The target was a nucleotidyl transferase AbiEii/AbiGii toxin family protein from Actinomycetota.

Target sequence: MNNPAGDYGDLDETRIFQALEDHQVEYVLVGGSAAILWGAERATRDVDCVARQTTENYRRLCGALKQMGNPRLRIQGVDDELAAELSSELLHEDFFARTEASTWRTDSGSIDVLSEIPGVDGRPVHYQDLRVRATLAPITELRIPVASLDDIIASKKSSNRPKDREALPELDQLRQRLQGGDGDR

Starting binder: MSPEDIEEKAELFRELAEEEPKQLRAIAEFFQSRGENAEKLPPQERERFDRLRRFARFAEEILEELQ

Structure prediction before any mutation:
């Protein structure tokens, strides 16, 4: 089985990964960042992760976000001062338990925290199933759990946004090469 | 706050409510659920928290208006 081999040297996101690992957050990297680690061309600098849905894990996540620096929930239409005030209260395990997705801007970059992604047939896939299929990708001294290419492709097919449709041909080719490379050549 | 400011904010919240209604509801529910805990805060923190609750309630009202 092939491991992810994307170019990690240019990722400003290393501080995000370090914070998640320092606080022992249980997560799986998904979305565009995960695709880059499998070899897709870089289309984003945002980090997308699915976090385990437990109070303790969300508490760890809050600590990691603080380490990333000045975490602010992205809320369209809200000025910077109010957003900062809201974020000081919303950075809390109870908020994460009430939402399926939130985007946080930090001094280390932006991170999307998800409770699920859509899978085959559109049914939600959560941390436990993603983690069982995940691969640990090396980034500097870290080992980052990265969603399987199958899970990433299924998620993009189900979401079917213009950017997802644009990404799918490359991802299908990557999957085919990784599976066929061992057997076909 | 002028009438133009109110109209401008309401329009922006309608756009957010249409795009991220679950996030706005989660924010409103979070602040409402913590109302009893706010009574334990120091007075200045309580005043800030209550202001944020009113903001969250306003956002929830916009969500309901768009139903």
């Amino acid at each position: 089985m092939n491991n992810p081999a994307g170019d990690y040297g240019d990722l400003d996101e290393t501080r995000i990964f370090q914070a998640l690992e320092d606080h022992q957050v249980e997560y799986v990297l998904v979305g565009g960042s995960a695709a880059i680690l499998w070899g897709a061309e870089r289309a984003t600098r945002d980090v997308d992760c699915v976090a385990r849905q437990t109070t303790e894990n969300y508490r760890r996540l809050c600590g990691a976000l603080k380490q990333m620096g000045n975490p602010r929930l992205r809320i369209q239409g809200v000025d910077d001062e109010l957003a900062a005030e809201l974020s000081s209260e919303l950075l809390h395990e109870d908020f994460f338990a009430r939402t399926e997705a939130s985007t946080w801007r930090t001094d280390s970059g932006s991170i999307d925290v998800l409770s699920e992604i859509p899978g085959v047939d559109g049914r939600p896939v959560h941390y436990q199933d993603l983690r069982v299929r995940a691969t640990l990708a090396p980034i500097t001294e870290l080992r980052i759990p990265v969603a399987s290419l199958d899970d990433i492709i299924a998620s993009k097919k189900s979401s079917n946004r213009p950017k997802d449709r644009e990404a799918l041909p490359e991802l299908d080719q990557l999957r085919q090469r990784l599976q066929g490379g061992d057997g076909d050549r | 706050m002028s009438p133009e400011d109110i109209e401008e904010k309401a329009e922006l919240f309608r756009e957010l409510a249409e795009e991220e209604p679950k996030q706005l509801r989660a924010i409103a529910e979070f602040f409402q659920s913590r109302g009893e805990n706010a009574e334990k805060l120091p007075p200045q923190e309580r005043e800030r928290f209550d202001r944020l609750r009113r903001f969250a309630r306003f956002a929830e009202e916009i969500l309901e208006e768009l139903q």

All structures and outcomes here were computed, and none was confirmed by experiment.

## Design 1: R34->H

The binder's R34, on helix 2, hydrogen-bonded to target H92 and formed a salt bridge with target D94. The R34->H variant was predicted to perform on par with the parent sequence, here the starting binder, which was retained. Histidine hydrogen-bonded to D94, suggesting that another polar contact could replace the salt bridge.

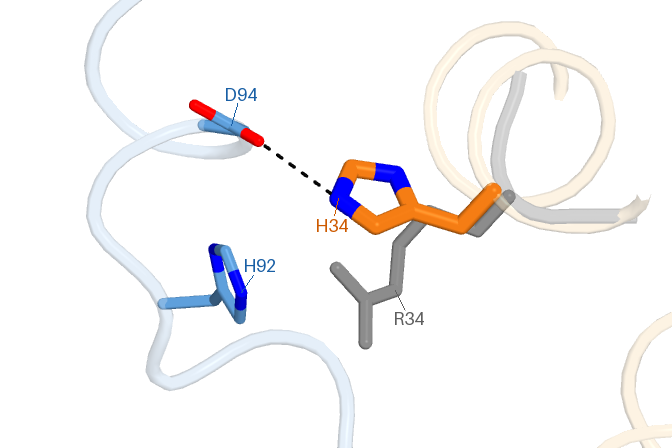
R34->H beside target H92 and D94, with the old side chain gray, the new one orange and target residues blue. Throughout, dashed lines are the polar contacts of just the one model drawn; some don't hold up in repeat predictions, and the text doesn't count them.

## Design 2: I27->L

The binder's I27, on helix 2, rested against target L90 and F95. I27->L left the binder far less potent in the prediction and was discarded. No reliable bound arrangement emerged. Leucine is equally large but branches farther from the backbone, so shape probably mattered here.

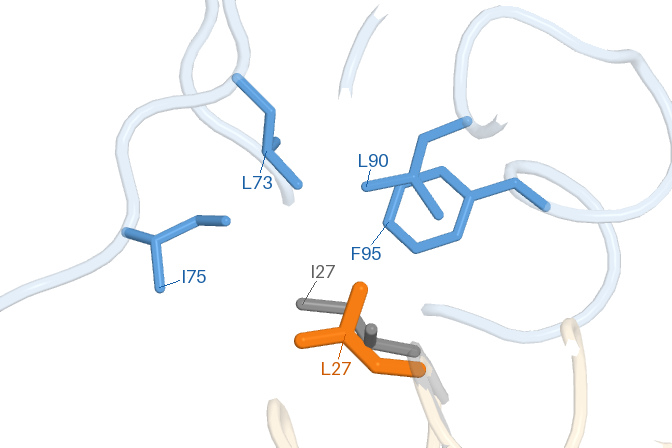
I27->L near target L73, I75, L90 and F95.

## Design 3: L12->I and F58->V

The binder's L12, on helix 1, touched target G77, while its F58, on helix 3, had no steady contact. This pair was predicted to bind better and became the parent sequence. I12 only grazed target G77 and V78, and V58 made no lasting contact. Binder helix 3 gained contacts with target E85 and E89 while helix 2 lost some, but neither substitution could be credited alone.

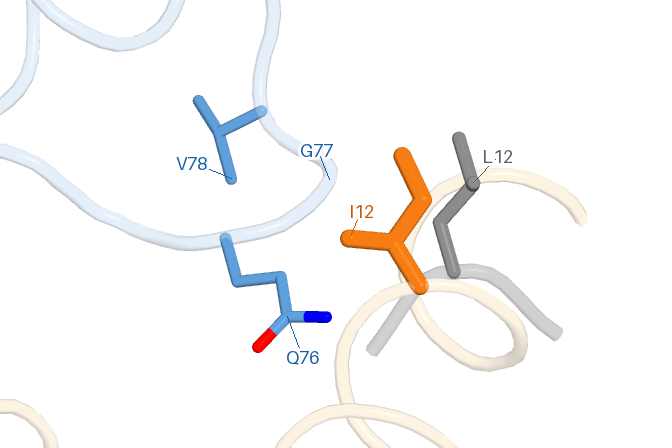
L12->I near target Q76, G77 and V78, with the old binder laid onto the new pose.

## Design 4: A56->M

The binder's A56, on helix 3, made no consistent target contact. Relative to the parent sequence, A56->M strengthened the modelled interaction and was carried forward. Methionine reached target L86, plausibly covering hydrophobic surface that alanine could not. The binder's S33 and R34 also regained polar contacts, although its R51 and L52 lost touch with target E89.

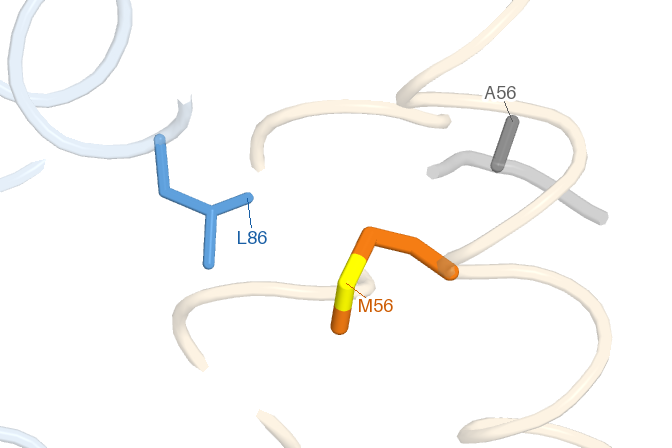
A56->M beside target L86, with the old binder laid onto the new pose.

## Design 5: E29->D

The binder's E29, on helix 2, formed a salt bridge with target R98. With E29->D, predicted affinity held steady, and the parent sequence stayed. The shorter aspartate touched R98 without bridging to it, so that bridge probably contributed little.

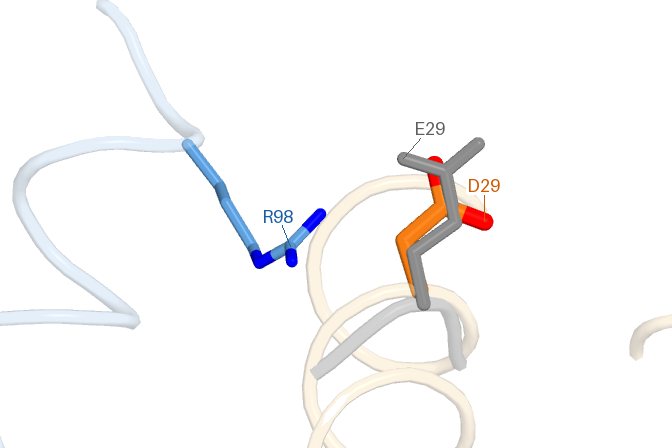
E29->D beside target R98.

## Design 6: S33->K and F49->Y

The binder's S33 hydrogen-bonded to target R98, and its F49, on helix 3, lay against target E89. Computed binding fell below that of the parent sequence, and both substitutions were dropped. K33 touched R98 without the hydrogen bond, Y49 lost steady contact, and binder R34 lost its bridge to target D94. Placing lysine beside arginine may have been costly, though either substitution could have been responsible.

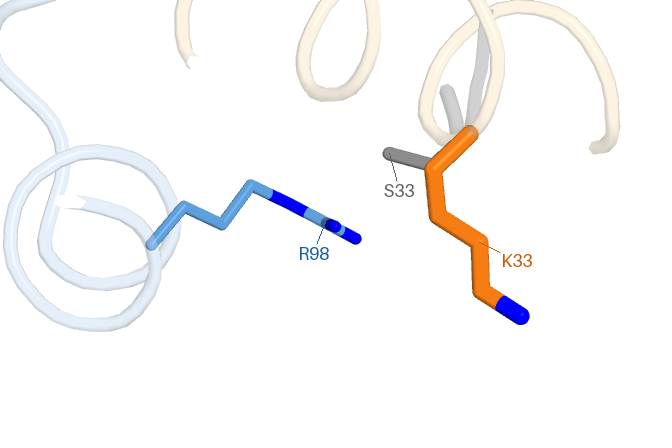
S33->K beside target R98.

## Design 7: F31->K

The binder's F31, on helix 2, nestled against target L86, E89 and L90. The F31->K variant was predicted to perform far worse than the parent sequence and was set aside. It had no dependable placement on the target. Lysine might have paired with E89, but losing an aromatic ring and putting a charge against two leucines probably outweighed any such benefit.

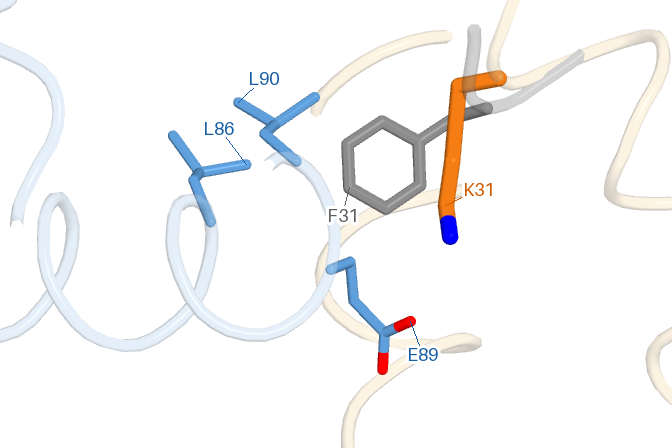
F31->K near target L86, E89 and L90, with the variant laid onto the earlier design's pose.

## Design 8: I12->Y and R48->N

The binder's I12 touched target G77, and its R48, on helix 3, formed a salt bridge with target E89. Together the substitutions lowered predicted potency and were not kept. Y12 reached target G77 and D79, N48 scarcely met E89, and binder I27 lost target L73 and I75. Either the missing charge pair or tyrosine's bulk could have contributed.

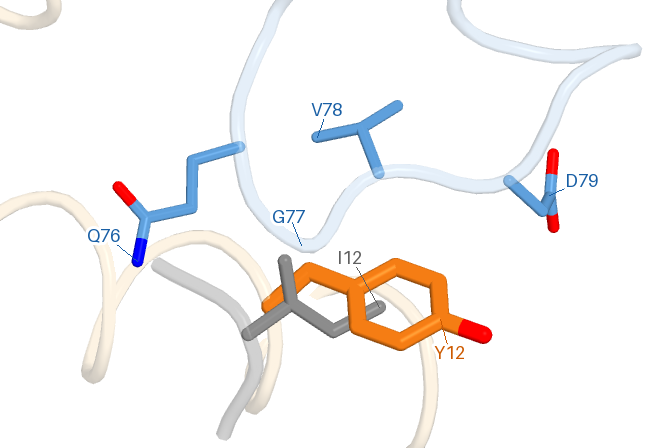
I12->Y near target Q76, G77, V78 and D79.

## Design 9: I27->T and E29->R

The binder's I27 contacted target L73, I75, L90 and F95, while its E29 paired with target R98. This variant was expected to bind worse, so the parent sequence stood. T27 kept only L90, and R29 hardly reached R98. Threonine branches like isoleucine but is smaller and polar, so poorer packing was a plausible cause, as was repulsion between the arginines.

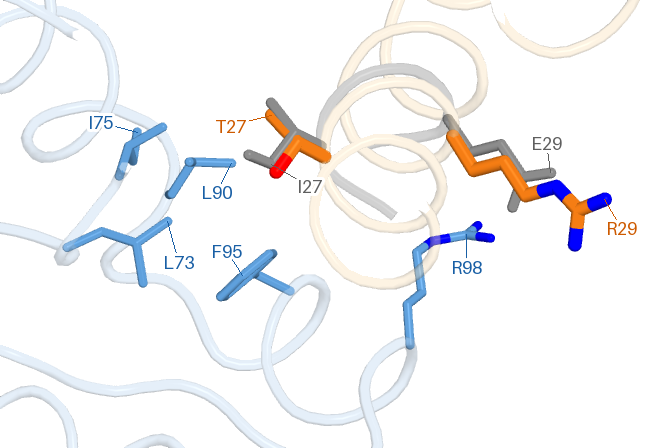
I27->T and E29->R near target L73, I75, L90, F95 and R98.

## Design 10: E19->L

The binder's E19, on helix 1, only brushed target Q76. E19->L made the modelled interaction neither stronger nor weaker and was not adopted. Leucine stayed just as peripheral, apparently finding little to bury against, and binder I27 lost target I75.

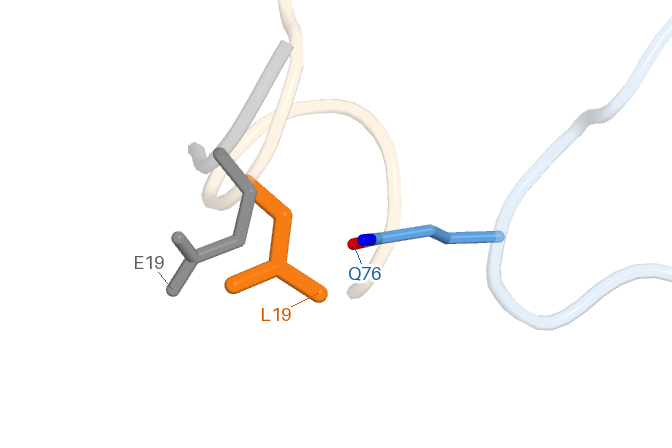
E19->L near target Q76.

## Design 11: Q23->L

The binder's Q23, on helix 2, hydrogen-bonded to the backbone of target R74. With Q23->L, predicted affinity rose, and this design became the parent sequence. Leucine settled against target F95, suggesting that hydrophobic packing was worth more here than the hydrogen bond. Binder A26 and R48 also gained contact with target T99 and E85, respectively.

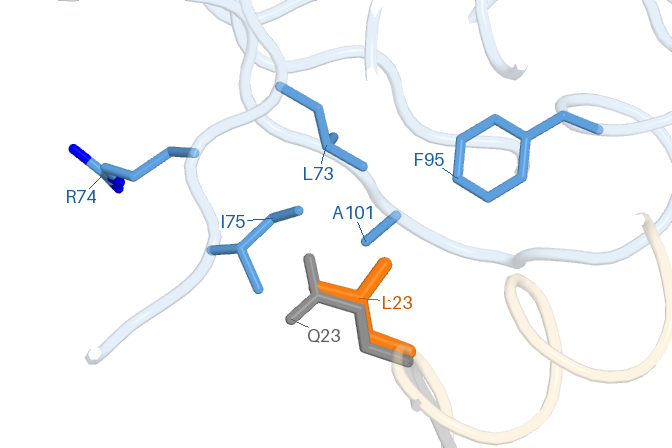
Q23->L near target L73, R74, I75, F95 and A101.

## Design 12: R34->L

The binder's R34 still engaged target H92 and D94. Computed binding for R34->L was far below that of the parent sequence, and the substitution was rejected. Leucine lost both partners and only skimmed target E89, while binder L52 lost target L86. Unlike histidine, leucine cannot hydrogen-bond through its side chain, which probably made it unsuitable for this polar patch.

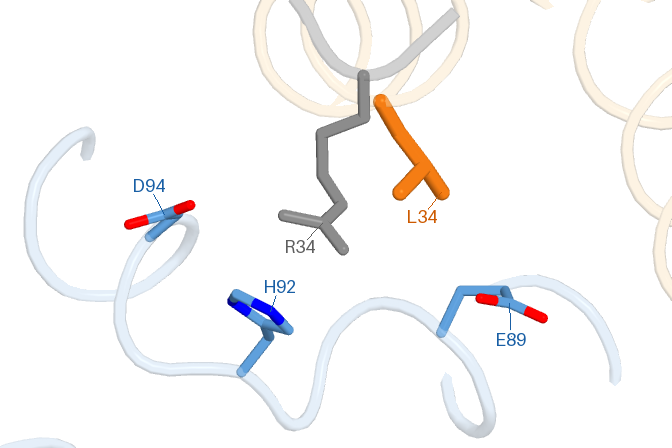
R34->L near target E89, H92 and D94.

## Design 13: R34->H and E45->R

The binder's R34 bonded to target H92 and D94, whereas its E45, on helix 3, had no regular partner. The variant was predicted to match the parent sequence, which remained in place. H34 again hydrogen-bonded to D94, and R45 formed a salt bridge with target E89. The new bridge brought no evident net benefit, perhaps because binder R48 already served that glutamate.

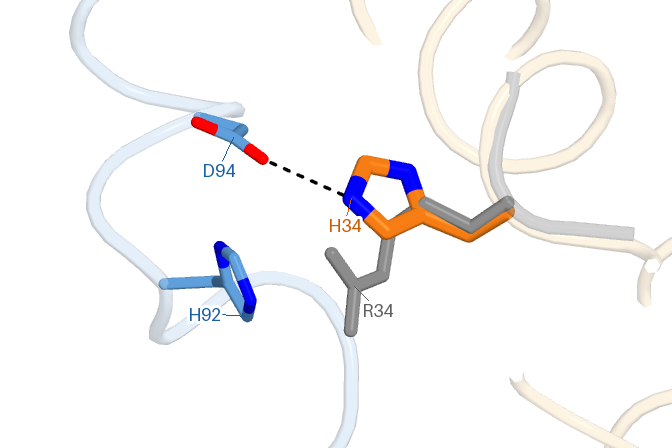
R34->H beside target H92 and D94.

## Design 14: R48->H and L52->E

The binder's R48 touched target E85 and bridged to E89, while its L52, on helix 3, lay against target E85 and L86. The pair made the binder far less potent in the prediction and was discarded. H48 lost steady contact, E52 sat near the like-charged E89, and the contacts of binder helix 1 rearranged. Lost attraction, lost packing and new repulsion probably combined, though their shares were unresolved.

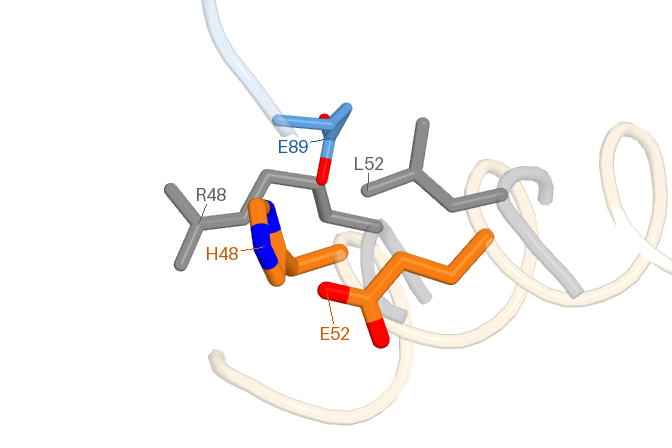
L52->E and R48->H near target E89, with the old binder laid onto the new pose.

## Design 15: F55->W

The binder's F55, on helix 3, leaned on target L82. The F55->W variant was expected to bind about as well and was not carried forward. Tryptophan kept the same partner, suggesting room for a larger ring but no reward for it.

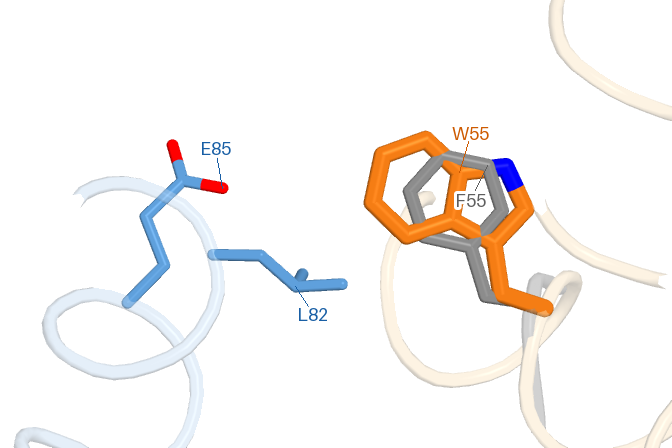
F55->W near target L82 and E85.

## Design 16: R34->N

The binder's R34 again began in contact with target H92 and D94. Relative to the parent sequence, R34->N left the modelled interaction about as strong, and arginine was retained. Asparagine made only marginal contact with either residue. Alongside histidine and leucine, this suggested that polarity mattered more here than any particular bond.

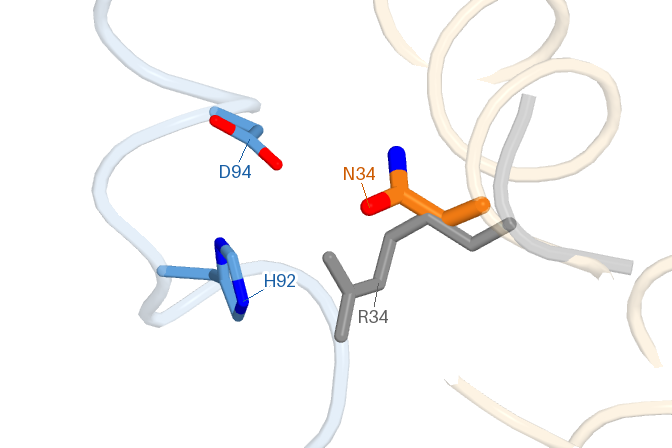
R34->N near target H92 and D94.

## What the target wants

Design 11 was the best overall, carrying L12->I, F58->V, A56->M and Q23->L, and was predicted to bind far better than the starting binder.

Final binder: MSPEDIEEKAEIFRELAEEEPKLLRAIAEFFQSRGENAEKLPPQERERFDRLRRFMRVAEEILEELQ

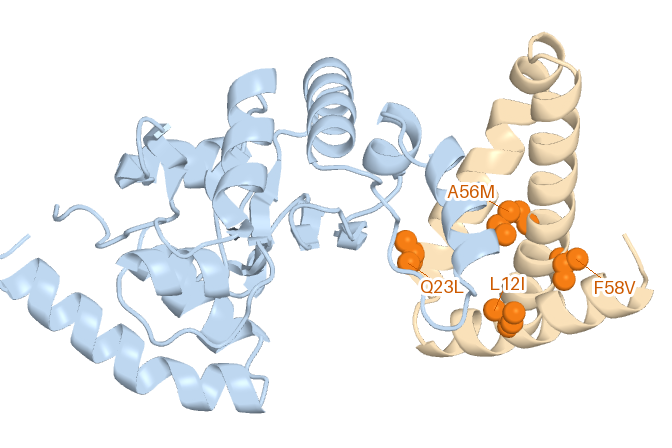
The final complex, with the target pale blue, the binder pale orange and side chains that differ from the start as orange spheres.

The predictions favor a hydrophobic core on binder helix 2, with L23, I27, F30 and F31 covering target L73, L86, L90 and F95. Position 27 preferred isoleucine even to leucine, and position 31 phenylalanine to lysine, while F30 was never varied. On binder helix 3, they favor keeping L52 against target L86, an aromatic ring at 55 against target L82, and methionine at 56, although its L86 contact did not persist in the final model.

Around this core, the predictions favor a polar residue at binder position 34, facing target H92 and D94, and positive charge such as binder R48 and R51 facing target E85 and E89. They disfavor leucine at 34 and, less certainly because these came in paired substitutions, an acid at 52 or positive charge at 29 or 33 beside target R98.